# Shaping a nanobody against a Streptomyces XRE family regulator

The starting design was a nanobody (VHH) that sat with all three of its binding loops, or CDRs, against an XRE family transcriptional regulator from Streptomyces. Every structure here was predicted, and every binding outcome was computed from those structures rather than measured.

Target sequence: MTNHTEFAAWVEKTAVKAGFDVDIPRSGAIGVLGAEIGTTYSTVVRVLAGERVPAYRFWPAWSEALKVPMESFRLEARKALLGEGRS

Starting nanobody: QVQLQESGGGLVQPGGSLRLSCAASGSFIRIIKGGWYRQTPGNQRELVATITSSGRTKYADSLKGRFTISRENAENTVYLQMNSLKPEDTAIYYCKYDIFDRSAREYDYWGQGTQVTVSS

Predicted structure:
Amino acid sequence: MTNHTEFAAWVEKTAVKAGFDVDIPRSGAIGVLGAEIGTTYSTVVRVLAGERVPAYRFWPAWSEALKVPMESFRLEARKALLGEGRS
Amino acid sequence: QVQLQESGGGLVQPGGSLRLSCAASGSFIRIIKGGWYRQTPGNQRELVATITSSGRTKYADSLKGRFTISRENAENTVYLQMNSLKPEDTAIYYCKYDIFDRSAREYDYWGQGTQVTVSS
Repeated sequence: MTNHTEFAAWVEKTAVKAGFDVDIPRSGAIGVLGAEIGTTYSTVVRVLAGERVPAYRFWPAWSEALKVPMESFRLEARKALLGEGRS
Repeated sequence: QVQLQESGGGLVQPGGSLRLSCAASGSFIRIIKGGWYRQTPGNQRELVATITSSGRTKYADSLKGRFTISRENAENTVYLQMNSLKPEDTAIYYCKYDIFDRSAREYDYWGQGTQVTVSS
């Protein structure tokens, strides 16, 4: 349920590096990030909380907003969906 | 509803150390930022230290090097290690958390405070 903590931490760090201060209360960065992606404020919050992995159709928008290659985003999202420790 | 439980305060001699803890419990989805503030009678609360969910820290300039804020991975607990304590560090220490509740709304919560007294 709330077990995507490693993915969430990666998203948060990557967002901060991309210029979205999503770890600063009341900065407005979550809303700005959501607008860049085309998703809701609540969805961004829940992704950052580890409660959700974005739906596959949004992965290009997330990778673009986070300024990472699609392959990097795909790797992290797949790890979260398949669980850590996949052999 | 979120509850903050502070612990670790008390009486200590100058030069001593204390470690404050603040545990958050209740209904929320995410802590954004945790921190410690302190207050003496007749004064406003002043910043001591904060740490964000990404690990970014901030300290009051006068306290740098003596106090360290930290958090445990995957825990809802923030710590303040206070070393080389001085009488002027005597105050009520409050923890504060900024959180997202179950409806993804931002709230801040304060603890009830813990007394730190540095006296010989």

Residues are numbered sequentially along each chain, not by an antibody scheme. CDR1 lay across the target's D21–R26 loop and reached the helices carrying E12 and L48. CDR2 faced an acidic patch formed by target E12, D21 and D23. CDR3 stretched from target R26 to the helical face around Y41 and V45.

## The acidic patch and the neighboring loop

Round 1 introduced S53G/R56P/D98W. In the reference, meaning the best design so far, S53 hydrogen-bonded to target E12, R56 formed salt bridges with target D21 and D23, and D98 paired with target R26. As a result of these substitutions, much of the predicted affinity was lost. The variant could not be placed reliably, but removing polar partners from two loops was a plausible cause.

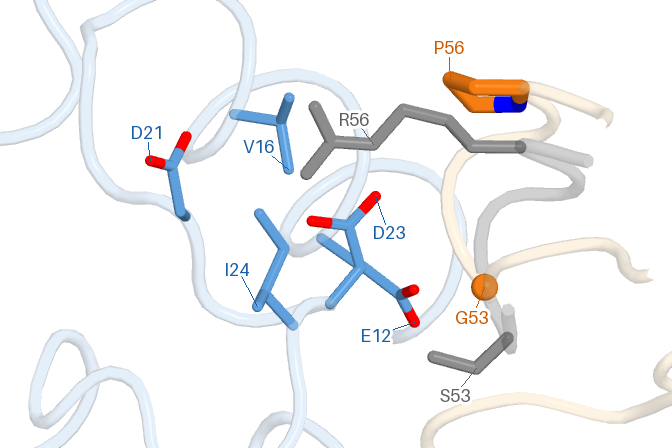
R56P and S53G near target E12, D21 and D23, with old side chains gray, new ones orange and target residues blue. The close-ups each come from a single predicted structure, whose polar contacts are dashed; the text follows the consensus of the predictions, so the two can differ.

Round 2 tried I32F/S103R/A104G/Y107V. I32 rested on target D23 and P25, and A104 on target S42 and V45, while S103 and Y107 were peripheral. When introduced into the nanobody, this set severely impaired predicted binding. No dependable arrangement emerged; crowding at position 32 or lost packing at 104 may have contributed.

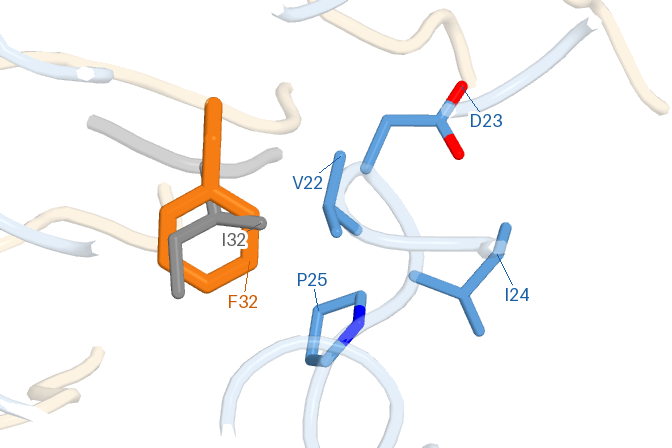
I32F beside target V22, D23, I24 and P25.

Round 3 combined S54D/R56K/R102L. S54 hydrogen-bonded to target E12 and D23, R56 paired with the acidic loop, and R102 engaged target R46 and E51. With these substitutions engineered in, the target was predicted to find the nanobody a far looser partner. The new contacts were uncertain, though an aspartate at 54 would probably be repelled by the acidic patch.

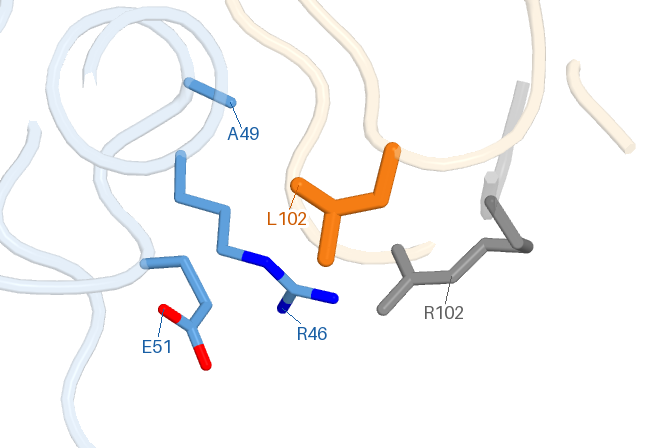
R102L near target R46, A49 and E51.

## Target P25 and the helical face

Round 4 made T52N/D98I/A104F. T52 hydrogen-bonded to target D23, D98 met target P25 and R26, and A104 lay against the helix. Predicted affinity was neither gained nor lost to any clear degree, so the reference stayed. N52 bonded to the backbone of target D23, I98 kept the P25 contact without the salt bridge, and F104 extended to target R46. Gains and losses may have cancelled.

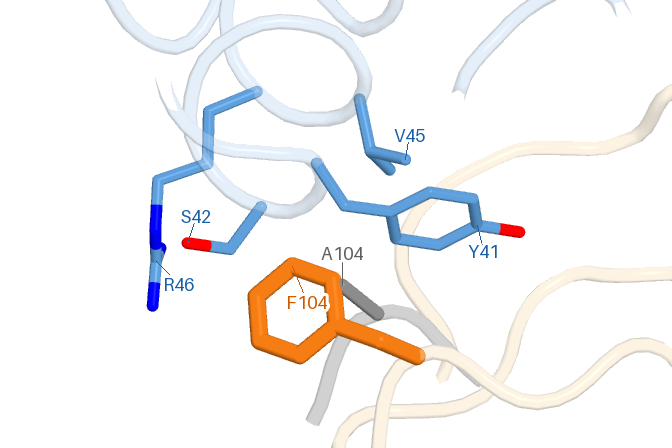
A104F against target Y41, S42, V45 and R46.

Round 5 tested T52K/D98Y, again replacing partners of target D23, P25 and R26. In this nanobody, the pair greatly impaired modelled binding. The complex had no trustworthy geometry. Since asparagine and isoleucine had been tolerated at these positions, the longer or bulkier replacements may have fitted poorly.

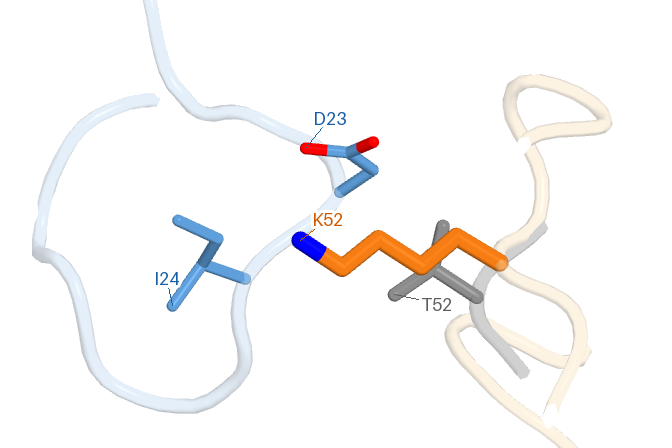
T52K beside target D23 and I24.

Round 6 introduced A104V/Y107W. A104 touched target S42 and V45, while Y107 only grazed target R26. The target was predicted to find this variant a tighter partner, and it became the reference. V104 added contact with target Y41, whereas W107 stayed marginal. Binder E106 also gained a salt bridge to target R26, and R30 a hydrogen bond to the backbone of target V22. Valine plausibly filled the helical face better, although its effect was not isolated.

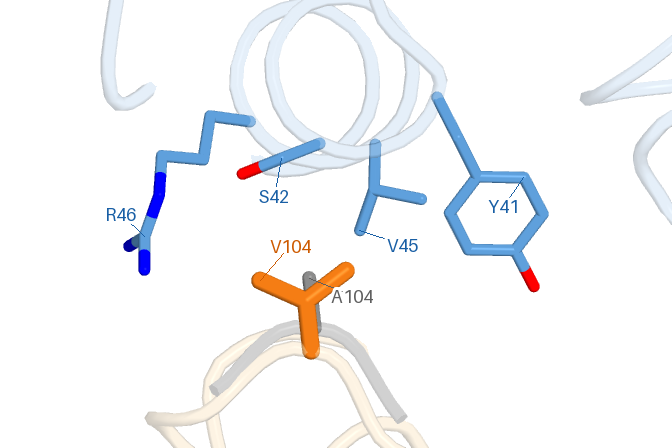
A104V against target Y41, S42, V45 and R46.

## Along the loop from D21 to R26

Round 7 tried K33V/S53N/E106I. K33 leaned on target P25, S53 bonded to target E12, and E106 held target R26. As a result of these substitutions, computed affinity fell sharply. V33 still met P25, but N53 scarcely reached E12, and I106 kept a backbone hydrogen bond to R26 without the salt bridge. Weaker polar anchoring was the likely cost.

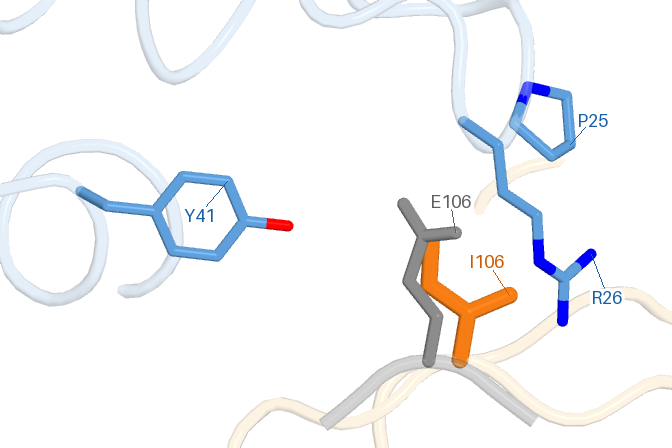
E106I near target P25, R26 and Y41.

Round 8 made I32Y/R102G. I32 sat against target D23 and P25, and R102 reached target R46 and E51. Once introduced, the pair badly impaired predicted binding, leaving no reliable placement. As in round 2, a ring at 32 may have been too large, but losing the arginine could also have mattered.

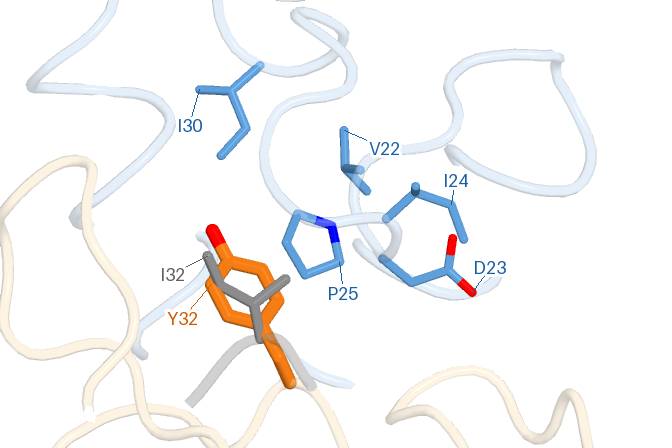
I32Y beside target V22, D23, I24, P25 and I30.

Round 9 combined S54Y/R56I/E106N. S54 and R56 engaged the acidic patch, and E106 paired with target R26. The target was expected to find this nanobody a much looser partner. Its contacts could not be assigned with confidence, although the substitutions removed charges that had complemented both ends of the target loop.

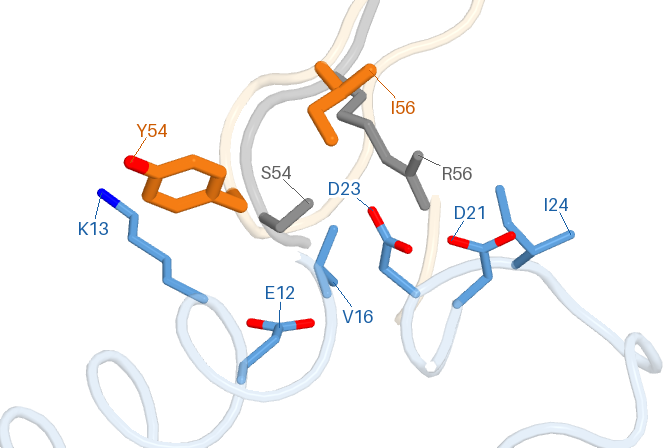
S54Y and R56I, with the variant laid onto the earlier design's pose, near target E12, D21, D23 and I24.

Round 10 tested T52D/S54T/F100Y/E106T. T52 and S54 bonded to target D23, F100 nestled against target I30, Y41 and V45, and E106 held target R26. With these substitutions, a large share of predicted affinity was lost. No convincing complex emerged. An acid beside D23, a hydroxyl in a hydrophobic site and the missing glutamate were all possible liabilities.

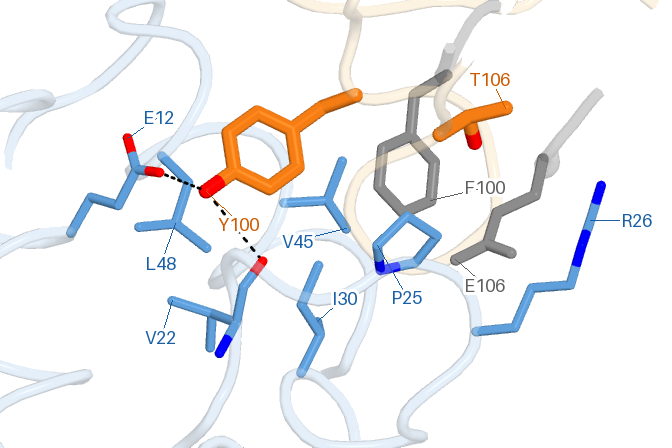
F100Y and E106T near target P25, R26, I30 and V45.

## The E51 edge and the surface around P25

Round 11 introduced I29Y/R30K/I32N/R102N. I29 and R102 contacted target E51, R30 bridged to target E12 and bonded to the V22 backbone, and I32 covered target D23 and P25. Together, the substitutions strongly impaired modelled binding. Y29 kept its contact and K30 its salt bridge, but the V22 bond disappeared, N32 only brushed the loop, and N102 made no lasting contact. Preserving the charge at 30 apparently could not offset these losses.

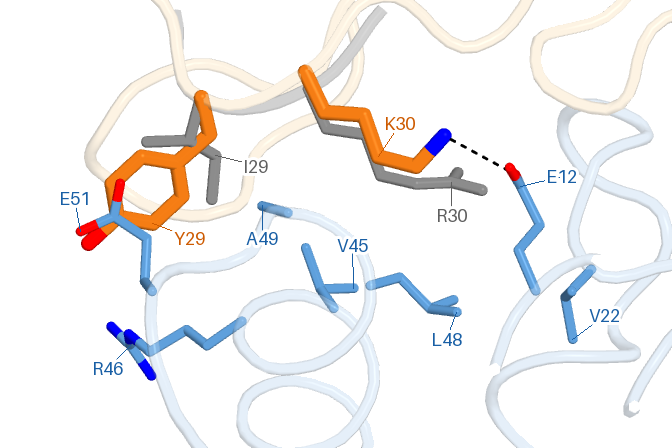
R30K and I29Y near target E12, V22, L48, A49 and E51.

Round 12 made K33D/D98V/W107V. K33 and D98 both touched target P25, D98 also paired with target R26, and W107 skimmed that arginine. The target was predicted to find the result a tighter partner, and all three substitutions entered the reference. D33 and V98 retained P25, V107 remained marginal, and binder D108 now formed a salt bridge with R26. Valine may have suited the nonpolar proline ring while another acid satisfied the arginine.

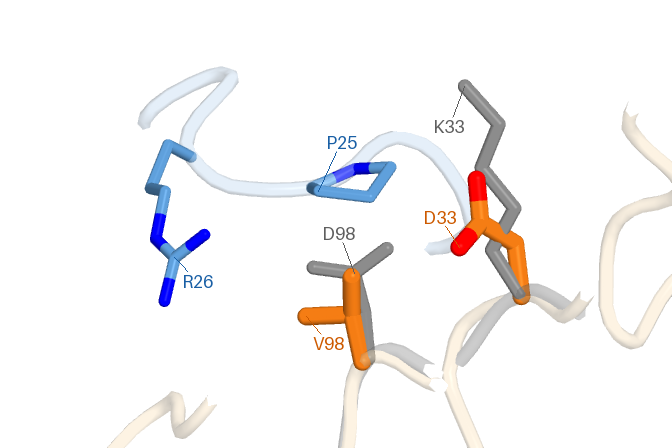
D98V and K33D beside target P25 and R26.

Round 13 tried I32L/V98D/V104G. I32 and V98 lay against target P25, and V104 against target Y41, S42 and V45. As a result of this set, predicted affinity dropped steeply. L32 and D98 preserved the loop packing, but G104 almost left the helix. Binder D108 lost its salt bridge to R26, and D98 did not recover its own. These losses probably explained the decline.

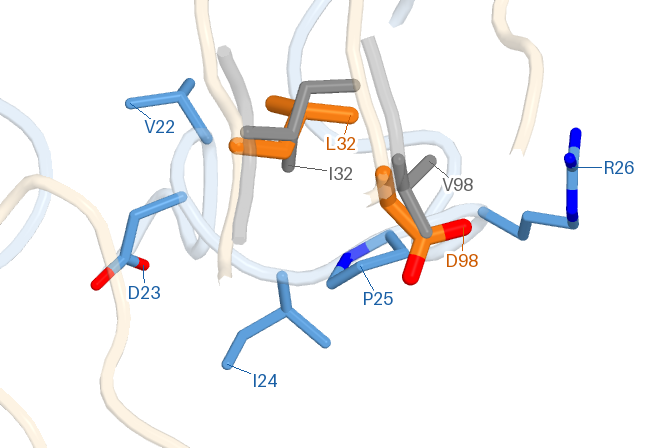
I32L and V98D along target D23, P25 and R26.

Round 14 combined I32L/G34K/I99V/S103R. I32 touched target D23 and P25; the others had no persistent target contact. When introduced into the nanobody, the set improved predicted binding and was carried forward. L32 kept the same partners, and K34, V99 and R103 still made no steady contact. Elsewhere, binder I29 gained packing with target A49 and E51, and S54 a backbone hydrogen bond to target E12. The substituted residues' own contacts did not explain the gain, which may have come from subtle loop repositioning.

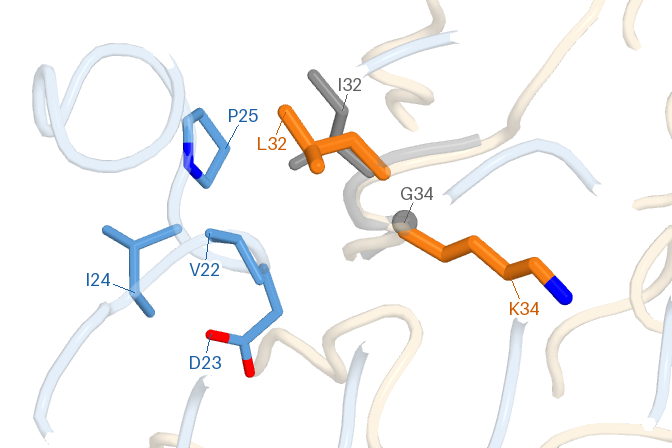
I32L and G34K near target V22, D23, I24 and P25.

## The hydrophobic patch and its charged borders

Round 15 tested S53R/F100L/V107L. S53 bonded to target E12, F100 contacted target I30, Y41 and V45, and V107 hardly reached target R26. The target was predicted to find this variant a far looser partner. R53 formed a salt bridge with E12, but binder S54 lost its bond there, L100 no longer reached Y41, and L107 stayed peripheral. The new charge pair seemingly could not compensate for poorer fit.

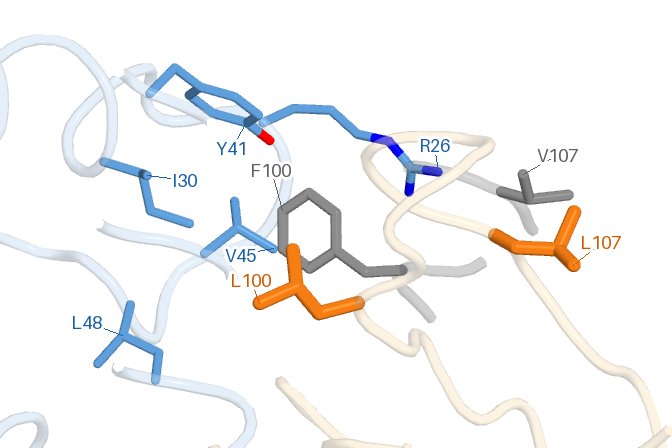
F100L and V107L near target R26, I30, Y41 and V45.

Round 16 introduced I29V/D33S/R56H. I29 touched target A49 and E51, D33 met target P25, and R56 paired with target D21 and D23. Computed affinity was lost as a result, though less drastically than in the preceding round. S33 kept P25, but V29 made only glancing contacts and H56 formed no salt bridge. Histidine, shorter and mostly uncharged, was probably a poor substitute for arginine.

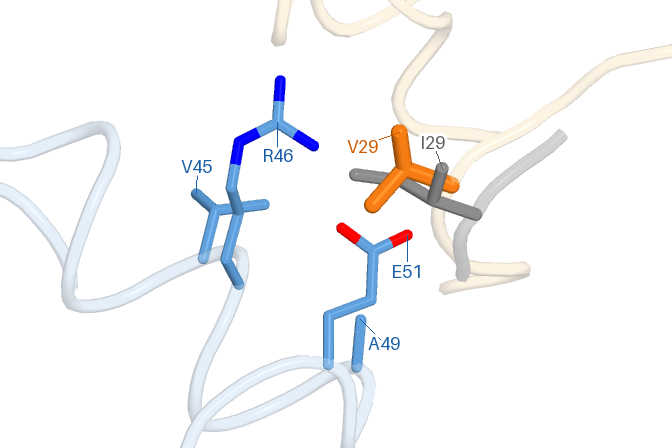
I29V near target V45, R46, A49 and E51.

Round 17 made S53K/F100R/V104L/E106Q. S53 bonded to target E12, F100 and V104 shared target Y41 and V45, and E106 gripped target R26. In this nanobody, the substitutions heavily impaired predicted binding. K53 made little contact with E12, R100 lost I30 and Y41, and L104 exchanged Y41 for R46. Q106 retained hydrogen bonds to R26 but lacked the charge for a salt bridge. Both packing and charge pairing likely suffered.

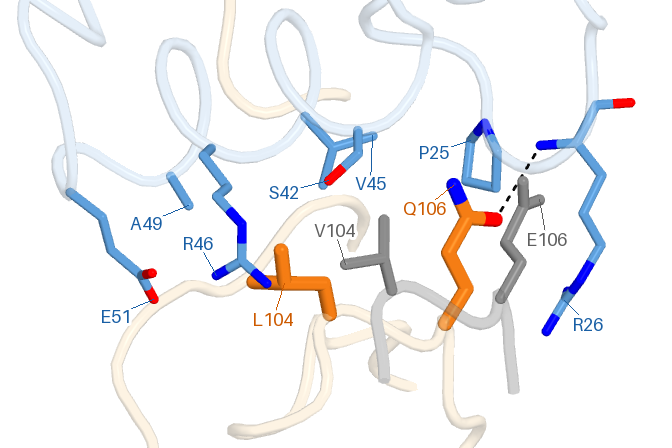
E106Q and V104L near target P25, R26, V45 and R46.

Round 18 tried R30Y/V98Y/E106Y. R30 linked target E12 and V22, V98 rested on target P25, and E106 paired with target R26. With these tyrosines engineered in, the target was expected to find the nanobody a much looser partner. Y30 hydrogen-bonded to E12 but lost V22, Y98 touched P25 and R26, and Y106 largely let go of R26. Aromatic bulk apparently could not replace the salt bridges.

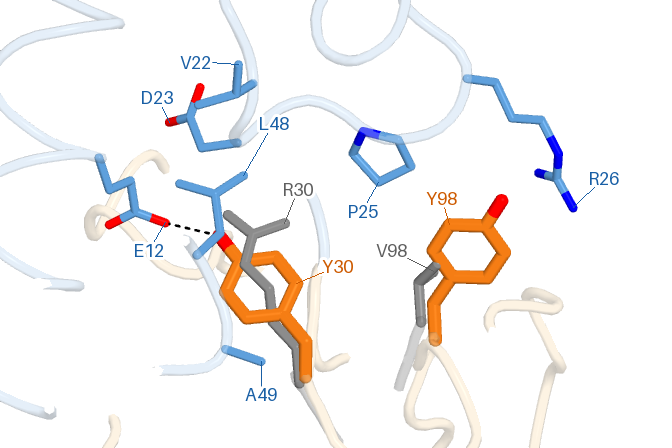
R30Y and V98Y near target E12, V22, P25 and R26.

## The whole interface

The best design was the reference from round 14, predicted to bind far better than the start. It carried I32L/K33D/G34K/D98V/I99V/S103R/A104V/Y107V, and its interface was modelled with confidence.

Final nanobody: QVQLQESGGGLVQPGGSLRLSCAASGSFIRILDKGWYRQTPGNQRELVATITSSGRTKYADSLKGRFTISRENAENTVYLQMNSLKPEDTAIYYCKYVVFDRRVREVDYWGQGTQVTVSS

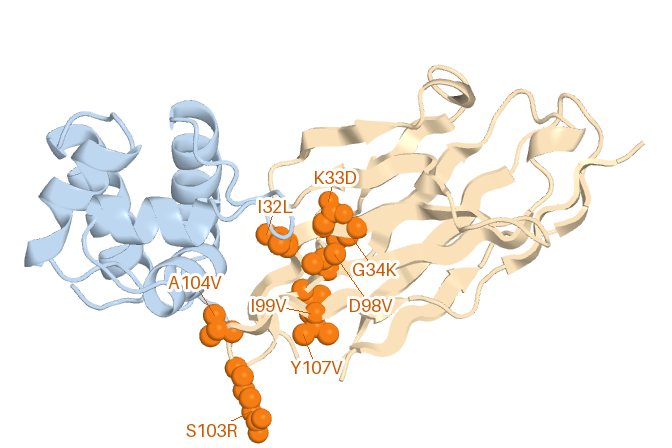
The final complex, with the target pale blue, the nanobody pale orange and side chains that differ from the start as orange spheres.

For this target, the predictions favored complementary charges around closely fitted hydrophobic contacts. On the acidic side, they favored arginine at binder 30 for target E12 and at 56 for target D21 and D23, with small hydrogen-bonding residues at 52 to 54. Target R26 was best served by the acids at binder 106 and 108.

Around target P25, the predictions favored moderate aliphatic side chains: leucine or isoleucine at binder 32 and valine at 98. Against target Y41 and V45, they favored phenylalanine at binder 100 and valine at 104, with isoleucine at 29 covering the nearby edge.

Designs fared poorly in the predictions when they carried aromatic rings at 32 or 98, acids at 52 or 54, glycine at 104, or replacements for binder R30, S53, R56, F100, R102 or E106. Because substitutions always came in groups, each of these preferences remains an inference from the combinations tried.